# Designing a minibinder for a DUF4326 protein

The target is a DUF4326 domain-containing protein from Alphaproteobacteria, possibly a single domain of it.

Target sequence: MGEPIRMQRKRTPGWKMPPNTVSVTRPGKWGNPLRVGMWKDFTAADAVRQYQAWLDRDPAVRSYENCFGKPPSCEEIRAELGGKNLACWCALDQPCHADVLLELANRPSAPEPQHNGERR

Starting 80-residue binder: NELVERIIELVEQGTPEGTNKMAAILQEQFNTKLTIKEIIDVAKEIIERIKKLPDMSKQEKEFEINILLNLVKEAIKRKQ

Predicted structure:
């Protein structure tokens, strides 16, 4: 029960943000600036993939920095979101940028092995 | 204008790839080839063309125009 989880915010009466939980919704700092429908047929999965590319500073999406600003650094993500649940409006069975943030915020601090290709 | 036509073709794709190629091309042209007056003239023509595109939503048009305007703003700032 100590592992941080992704949570769905609800609009229903009586729902309350649990303790030790950060909202990662727009318009806040941790919202995904890439929205479903921003391009024709642009899905939630597309929005997450493009969010990941922005965070990685992928040259193919460098223009996003001109629109959305610099992505948060890995240091910022760990410092502000580490050990905390992340809440978003997305249903838990749908792709969400909260999963990207959750992984990055709670990644072990030790250097990755050079021969481990998972993180190329 | 050949640049304008190329940009409109990319915008018409309606994809992240088209938008990002547009941005890369315009960034290069604005920073290395065009004067401030030419940048403004090209941007105005592109905006007028985007507004007339029949198969794009208002939200999609506004997003593409916003990217263009940010590129113009940065290019003018760099040249001043």
């Amino acid at each position: 029960m100590g592992e941080p989880i992704r949570m769905q915010r609800k609009r229903t009466p009586g729902w309350k943000m649990p303790p030790n939980t950060v909202s990662v919704t727009r318009p806040g700092k941790w919202g995904n600036p890439l929205r479903v429908g921003m391009w024709k047929d642009f899905t939630a999965a597309d929005a997450v993939r493009q969010y990941q590319a922005w965070l990685d500073r992928d040259p193919a999406v460098r223009s996003y920095e001109n629109c959305f600003g610099k992505p948060p650094s890995c240091e910022e993500i760990r410092a502000e979101l580490g050990g905390k649940n992340l809440a978003c409006w997305c249903a838990l069975d749908q792709p969400c940028h909260a999963d990207v943030l959750l992984e990055l915020a709670n990644r072990p601090s030790a250097p990755e092995p050079q021969h481990n290709g998972e993180r190329r | 204008n050949e640049l304008v036509e190329r940009i409109i073709e990319l915008v018409e794709q309606g994809t992240p790839e088209g938008t990002n190629k547009m941005a890369a091309i315009l960034q290069e042209q604005f920073n290395t080839k065009l004067t401030i007056k030419e940048i403004i003239d090209v941007a105005k023509e592109i905006i007028e063309r985007i507004k007339k595109l029949p198969d794009m939503s208002k939200q999609e048009k506004e997003f593409e125009i916003n990217i263009l305007l940010n590129l113009v703003k940065e290019a003018i700032k760099r040249k001043q």

The target's site combines a loop, Val36 to Phe42, with Gln50 and a mostly helical stretch from Ala60 to Phe68. Every structure and binding verdict here comes from computation, not experiment. Each mutant is built on the current lead, the best design so far, and compared with it. Replacements are always in the binder, and the residues they contact are the target's.

## The central faces of helices 2 and 4

N20R replaces an asparagine that rests on target Ala60 and Val61 and hydrogen-bonds to Ser63. Under this mutant, interaction is predicted to be strongly disfavoured. Arginine bonds to Gln50 and Tyr64 instead, while binder Glu60 loses its packing on Trp39 and Lys40. The long side chain probably unsettles the fit.

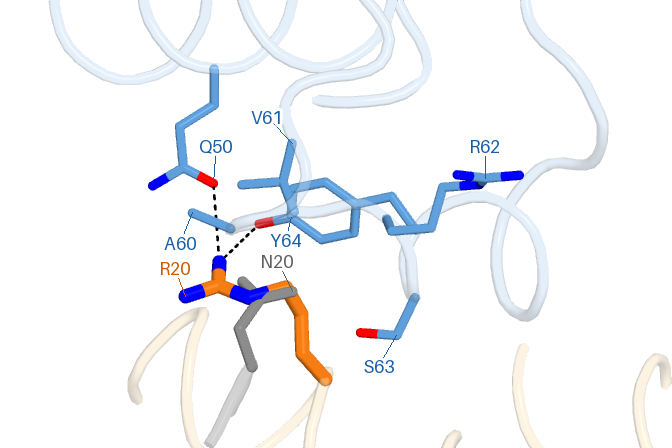
N20R near target Gln50, Val61, Ser63 and Tyr64, with the old side chain gray, the new one orange and target residues blue. The close-ups each come from a single predicted structure, whose polar contacts are dashed; the text follows the consensus of the predictions, so the two can differ.

N20Y changes the same asparagine, together with F63D, which removes a ring lying against target Met38, Trp39 and Phe68. Should the binder carry both, its affinity is expected to fall. The pose shifts: Tyr20 reaches Trp39 and Phe68, among others, and Asp63 forms a salt bridge with Arg35. These gains apparently cannot repay what is lost, though neither replacement can be blamed alone.

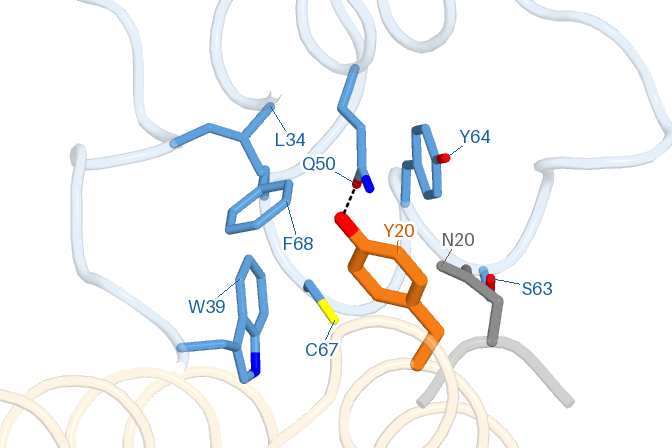
N20Y with target Trp39, Gln50, Tyr64, Cys67 and Phe68.

P16F replaces a proline nestled against target Trp39, Phe42 and Gln50. The computed verdict is highly detrimental. No reliable binding mode emerges, suggesting that this spot suits a compact, rigid residue.

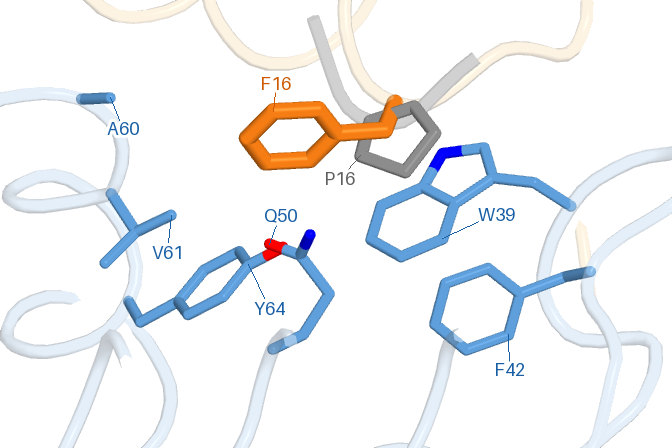
P16F beside target Trp39, Phe42 and Gln50.

F63Y adds a hydroxyl to the ring on target Met38, Trp39 and Phe68. Of the two designs, the current lead is the better predicted binder. Tyrosine keeps those partners and adds Cys67, but binder Glu60 slips off Lys40. A polar group may be unwelcome in this greasy patch.

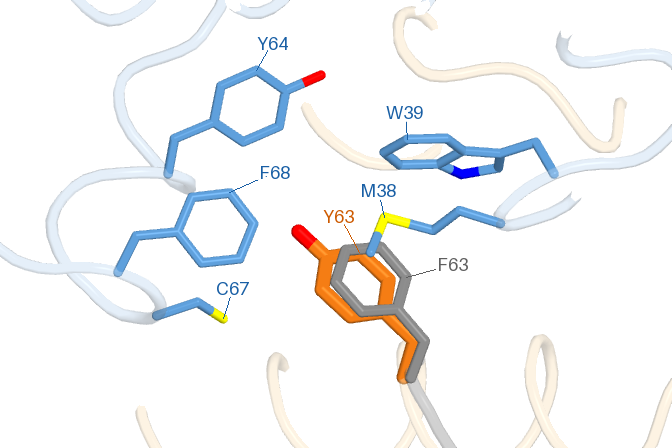
F63Y among target Met38, Trp39, Cys67 and Phe68.

P16I, at the proline against target Trp39, Phe42 and Gln50, comes with E60Q. Binder Glu60 lies on Trp39 and Lys40 and bonds to the Lys40 backbone. Think of the pair as a large predicted downgrade. The binder has no dependable placement, and either the lost ring or the lost charge could be responsible.

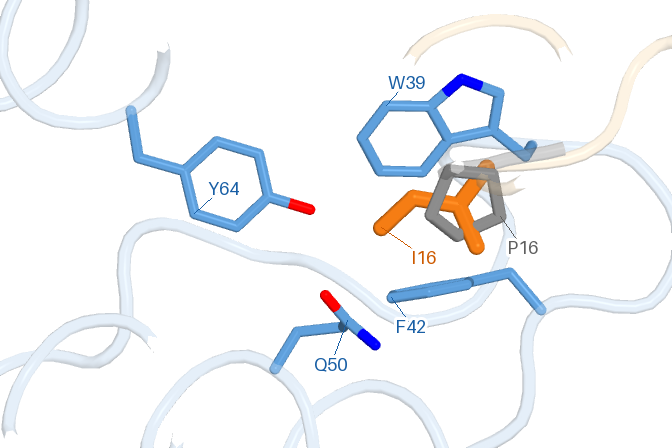
P16I near target Trp39, Phe42 and Gln50.

T19M and L71K alter a threonine that touches and hydrogen-bonds to target Trp39, and a leucine that grazes target Asn66. With these replacements, modelled affinity drops sharply. The complex is too uncertain to read, and the two effects cannot be separated.

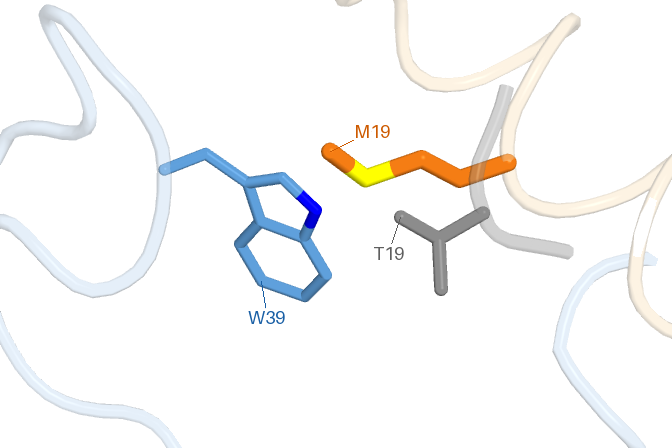
T19M beside target Trp39, with the mutant laid onto the current lead's pose.

## Helix 4 along the Met38 loop

Q59M replaces a glutamine that only brushes target Gly37 and Met38. Under this mutant, interaction is predicted to be favoured, and it becomes the current lead. Methionine settles against Met38, although binder Glu60 no longer packs on Lys40. A flexible, nonpolar chain plausibly suits its methionine neighbour better than an amide does.

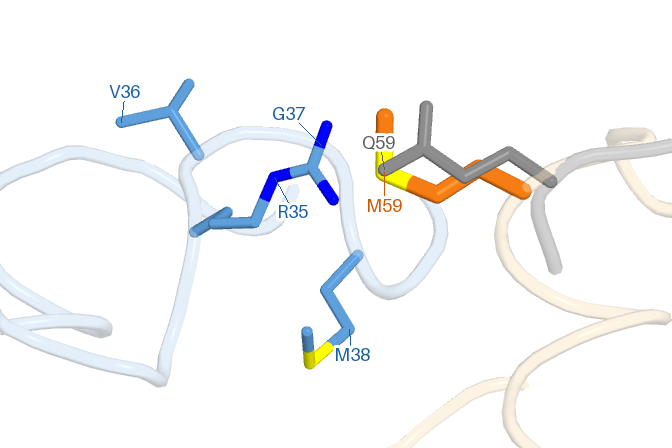
Q59M beside target Gly37 and Met38.

E60V changes the glutamate, which still lies on target Trp39. Should the binder carry it, predicted affinity falls steeply. No trustworthy complex results. Valine lacks both the reach and the negative charge that probably suit a position near Lys40.

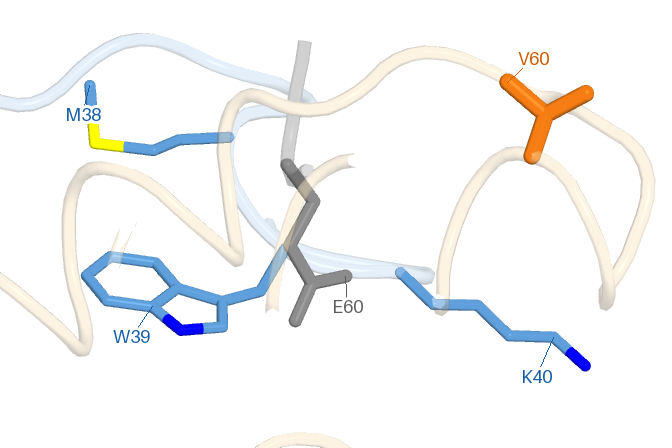
E60V near target Trp39 and Lys40, overlaid on the current lead's pose.

E17N and M59I change a glutamate that skims target Gln50 and the methionine on Met38. The computed verdict is strongly detrimental. Asn17 finds no lasting partner, Ile59 hardly reaches Met38, and binder Asn20 loses a hydrogen bond that it makes to Tyr64 in the current lead. Isoleucine's shorter, branched shape may contribute, but it is not tested alone.

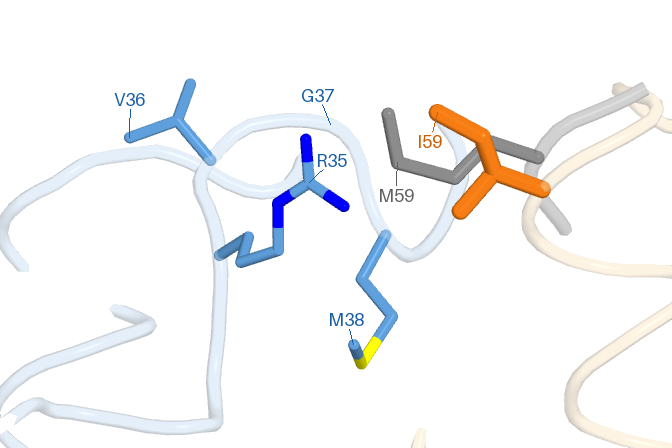
M59I beside target Gly37 and Met38.

## Around target Trp39 and Asn66

T19L replaces the threonine bonded to target Trp39. Between this mutant and the current lead, the prediction prefers the lead by far. Leucine packs on Trp39 and Tyr64 but cannot make the hydrogen bond. Binder Thr15 also loses its backbone bond to Trp39, and Asn20 lets go of Ala60 and Ser63. Extra bulk seems to disturb the neighbouring contacts.

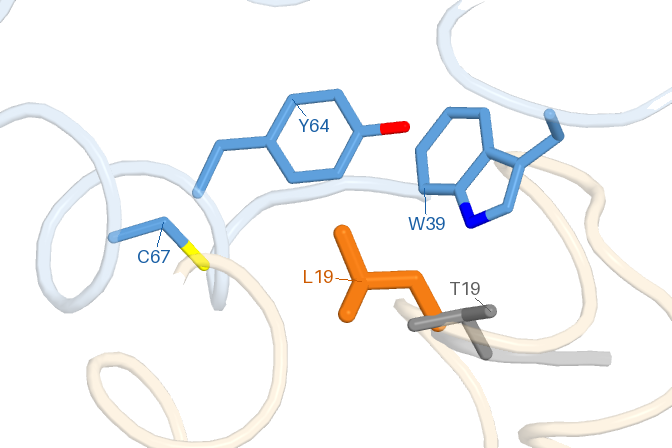
T19L with target Trp39, Tyr64 and Cys67.

N70Q lengthens an asparagine that touches target Asn66 and bonds to its backbone. Think of it as neutral for predicted binding, so the current lead stays. Glutamine keeps the packing but loses the bond, while binder Glu74 gains one to the same residue, perhaps an even trade.

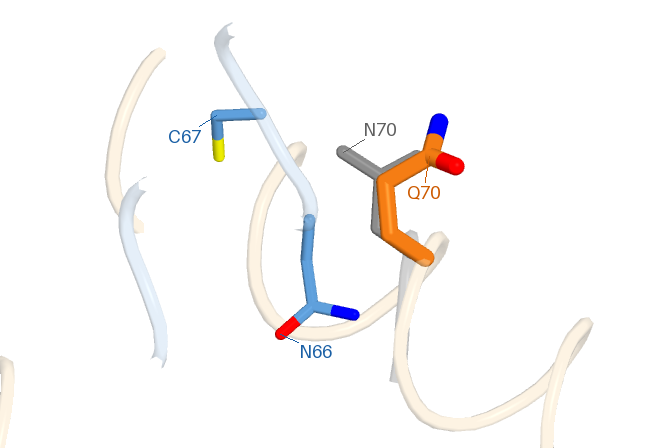
N70Q beside target Asn66 and Cys67.

M59I, at the methionine on target Met38, is now paired with N66F, at a binder asparagine in glancing contact with Cys67. Through these replacements, modelled affinity falls a long way. With no credible pose, contacts cannot explain the drop.

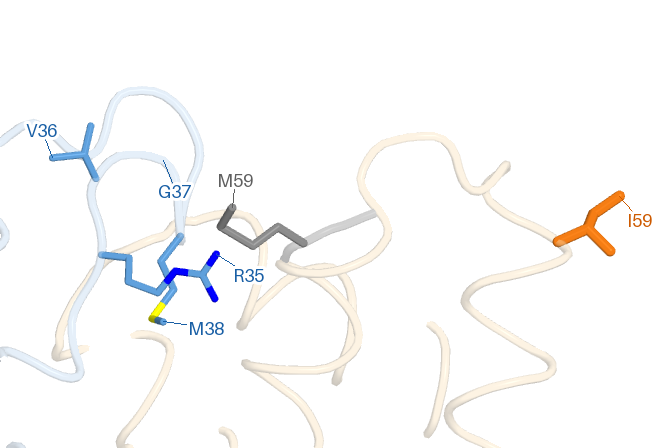
M59I near target Gly37 and Met38, superimposed on the current lead's pose.

N20R and E60L replace the asparagine that meets target Ala60, Val61, Ser63 and Tyr64, and the glutamate on Trp39. Under this mutant, interaction is expected to be heavily disfavoured. The binder cannot be placed reliably, in keeping with the earlier single replacements at both positions.

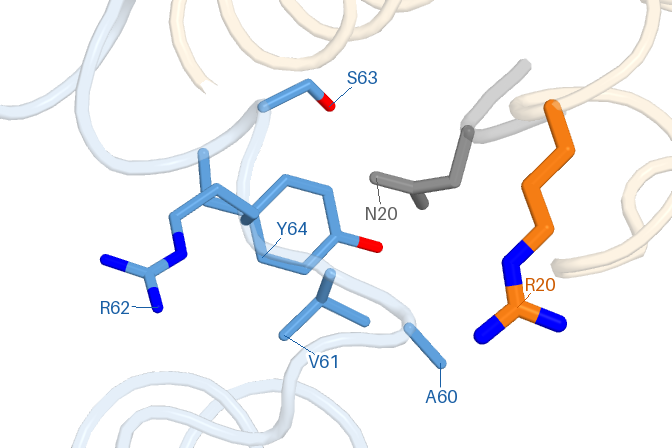
N20R near target Ala60, Val61, Ser63 and Tyr64, laid onto the current lead's pose.

E17R and E60K reverse two charges, one at the fringe of target Gln50 and one on Trp39. Should the binder carry both, predicted affinity plunges. No convincing arrangement appears. Repulsion from target Lys40 is possible, but even the uncharged replacements of Glu60 occur only in poorly rated mutants.

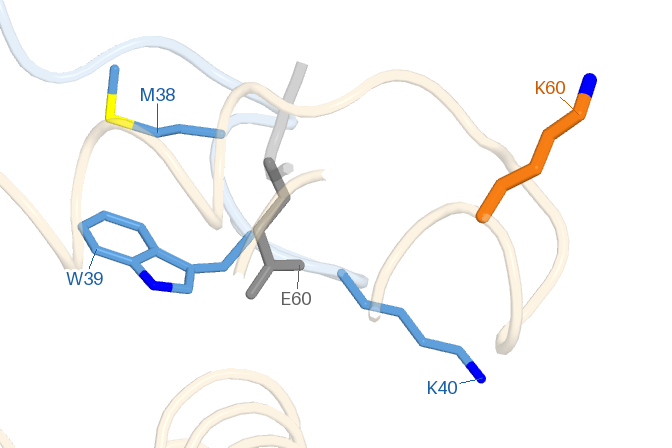
E60K near target Trp39 and Lys40, overlaid on the current lead's pose.

T19Y puts an aromatic ring in place of the threonine bonded to target Trp39. The computed verdict is severely detrimental, and the pose is unresolved. Tyrosine also has a hydroxyl, but holds it much farther out. Like methionine and leucine, it is probably too large here.

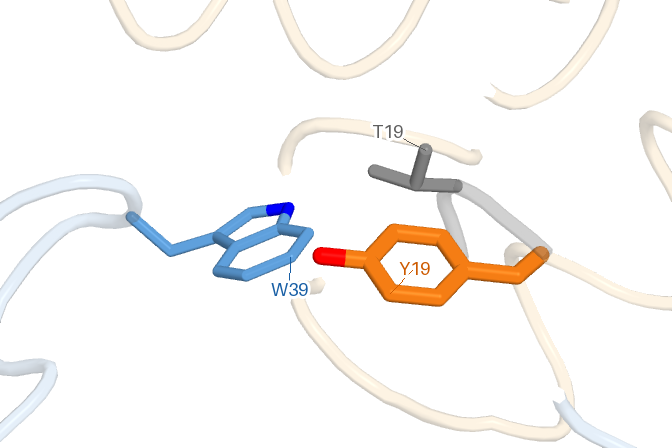
T19Y beside target Trp39, superimposed on the current lead's pose.

## Near target Lys40 and Cys67

G14R adds a side chain to a loop glycine that scarcely meets target Trp39 and Lys40. Of the two designs, the mutant is the better predicted binder and becomes the current lead. Arg14 lies along Lys40 and their backbones hydrogen-bond, while binder Asn20 loses its bond to Tyr64. The new contacts apparently outweigh having two positive charges close together.

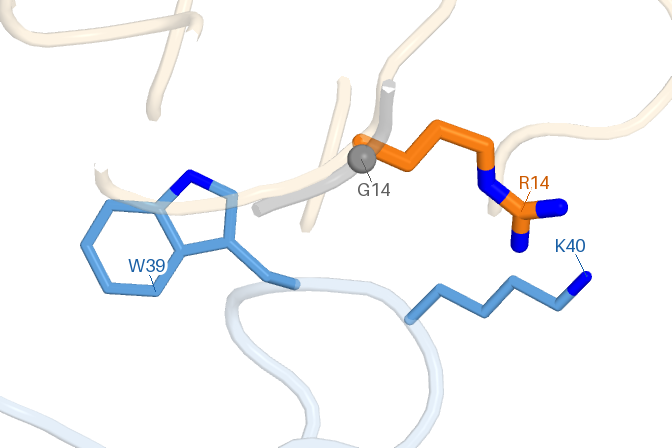
G14R with target Trp39 and Lys40.

Q27E and I67L change a glutamine that grazes target Asn66 and an isoleucine resting on Cys67. Think of the pair as a predicted upgrade, and both are kept. Glu27 has no steady partner, Leu67 stays on Cys67, and binder Phe63 now reaches Cys67 too. Leucine's different branching may let the patch close up, but the credit cannot be divided.

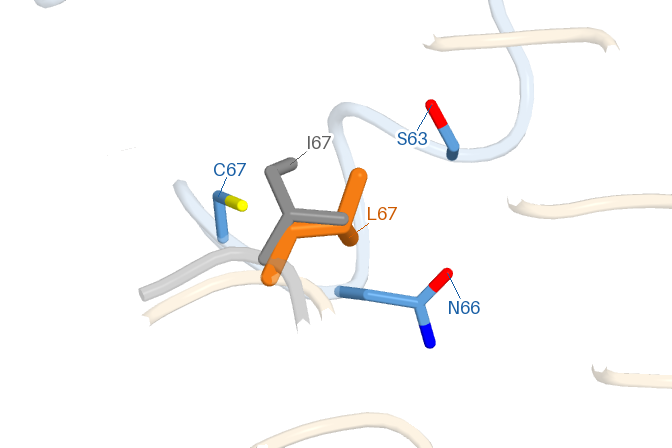
I67L near target Ser63, Asn66 and Cys67.

## The whole interface

The best design carries G14R, Q27E, Q59M and I67L. It is predicted to bind far better than the starting design, with a confidently modelled interface.

Final sequence: NELVERIIELVEQRTPEGTNKMAAILEEQFNTKLTIKEIIDVAKEIIERIKKLPDMSKMEKEFEINLLLNLVKEAIKRKQ

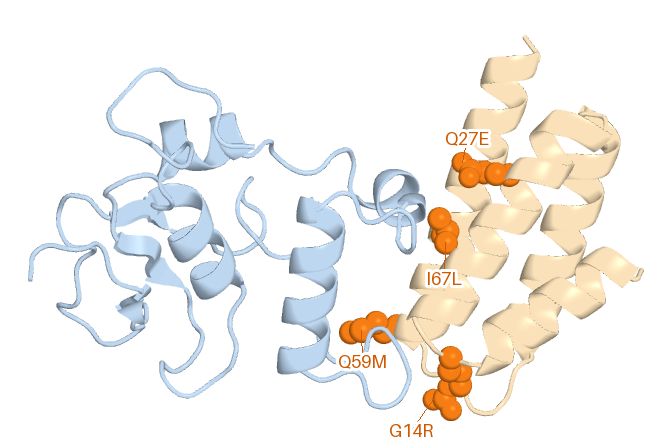
The final complex, with the target pale blue, the binder pale orange and side chains that differ from the start as orange spheres.

The predictions favour a binder built around target Trp39, held by the Thr15 backbone, a compact Pro16, a small hydrogen-bonding Thr19, Glu60 and Phe63. They also favour a short, polar Asn20 beside target Ser63, and nonpolar side chains at binder positions 59, 63 and 67 to cover target Met38, Cys67 and Phe68. At the edges, Arg14 adds contact with target Lys40, and position 70 accepts either asparagine or glutamine.

They argue against larger residues at binder positions 16, 19 and 20, polar groups on position 63, and giving up Glu60. Isoleucine at position 59 is also suspect, though it appears only in double mutants. Overall, the predictions favour preserving the core around Trp39 and adding contact at its loosely engaged rim.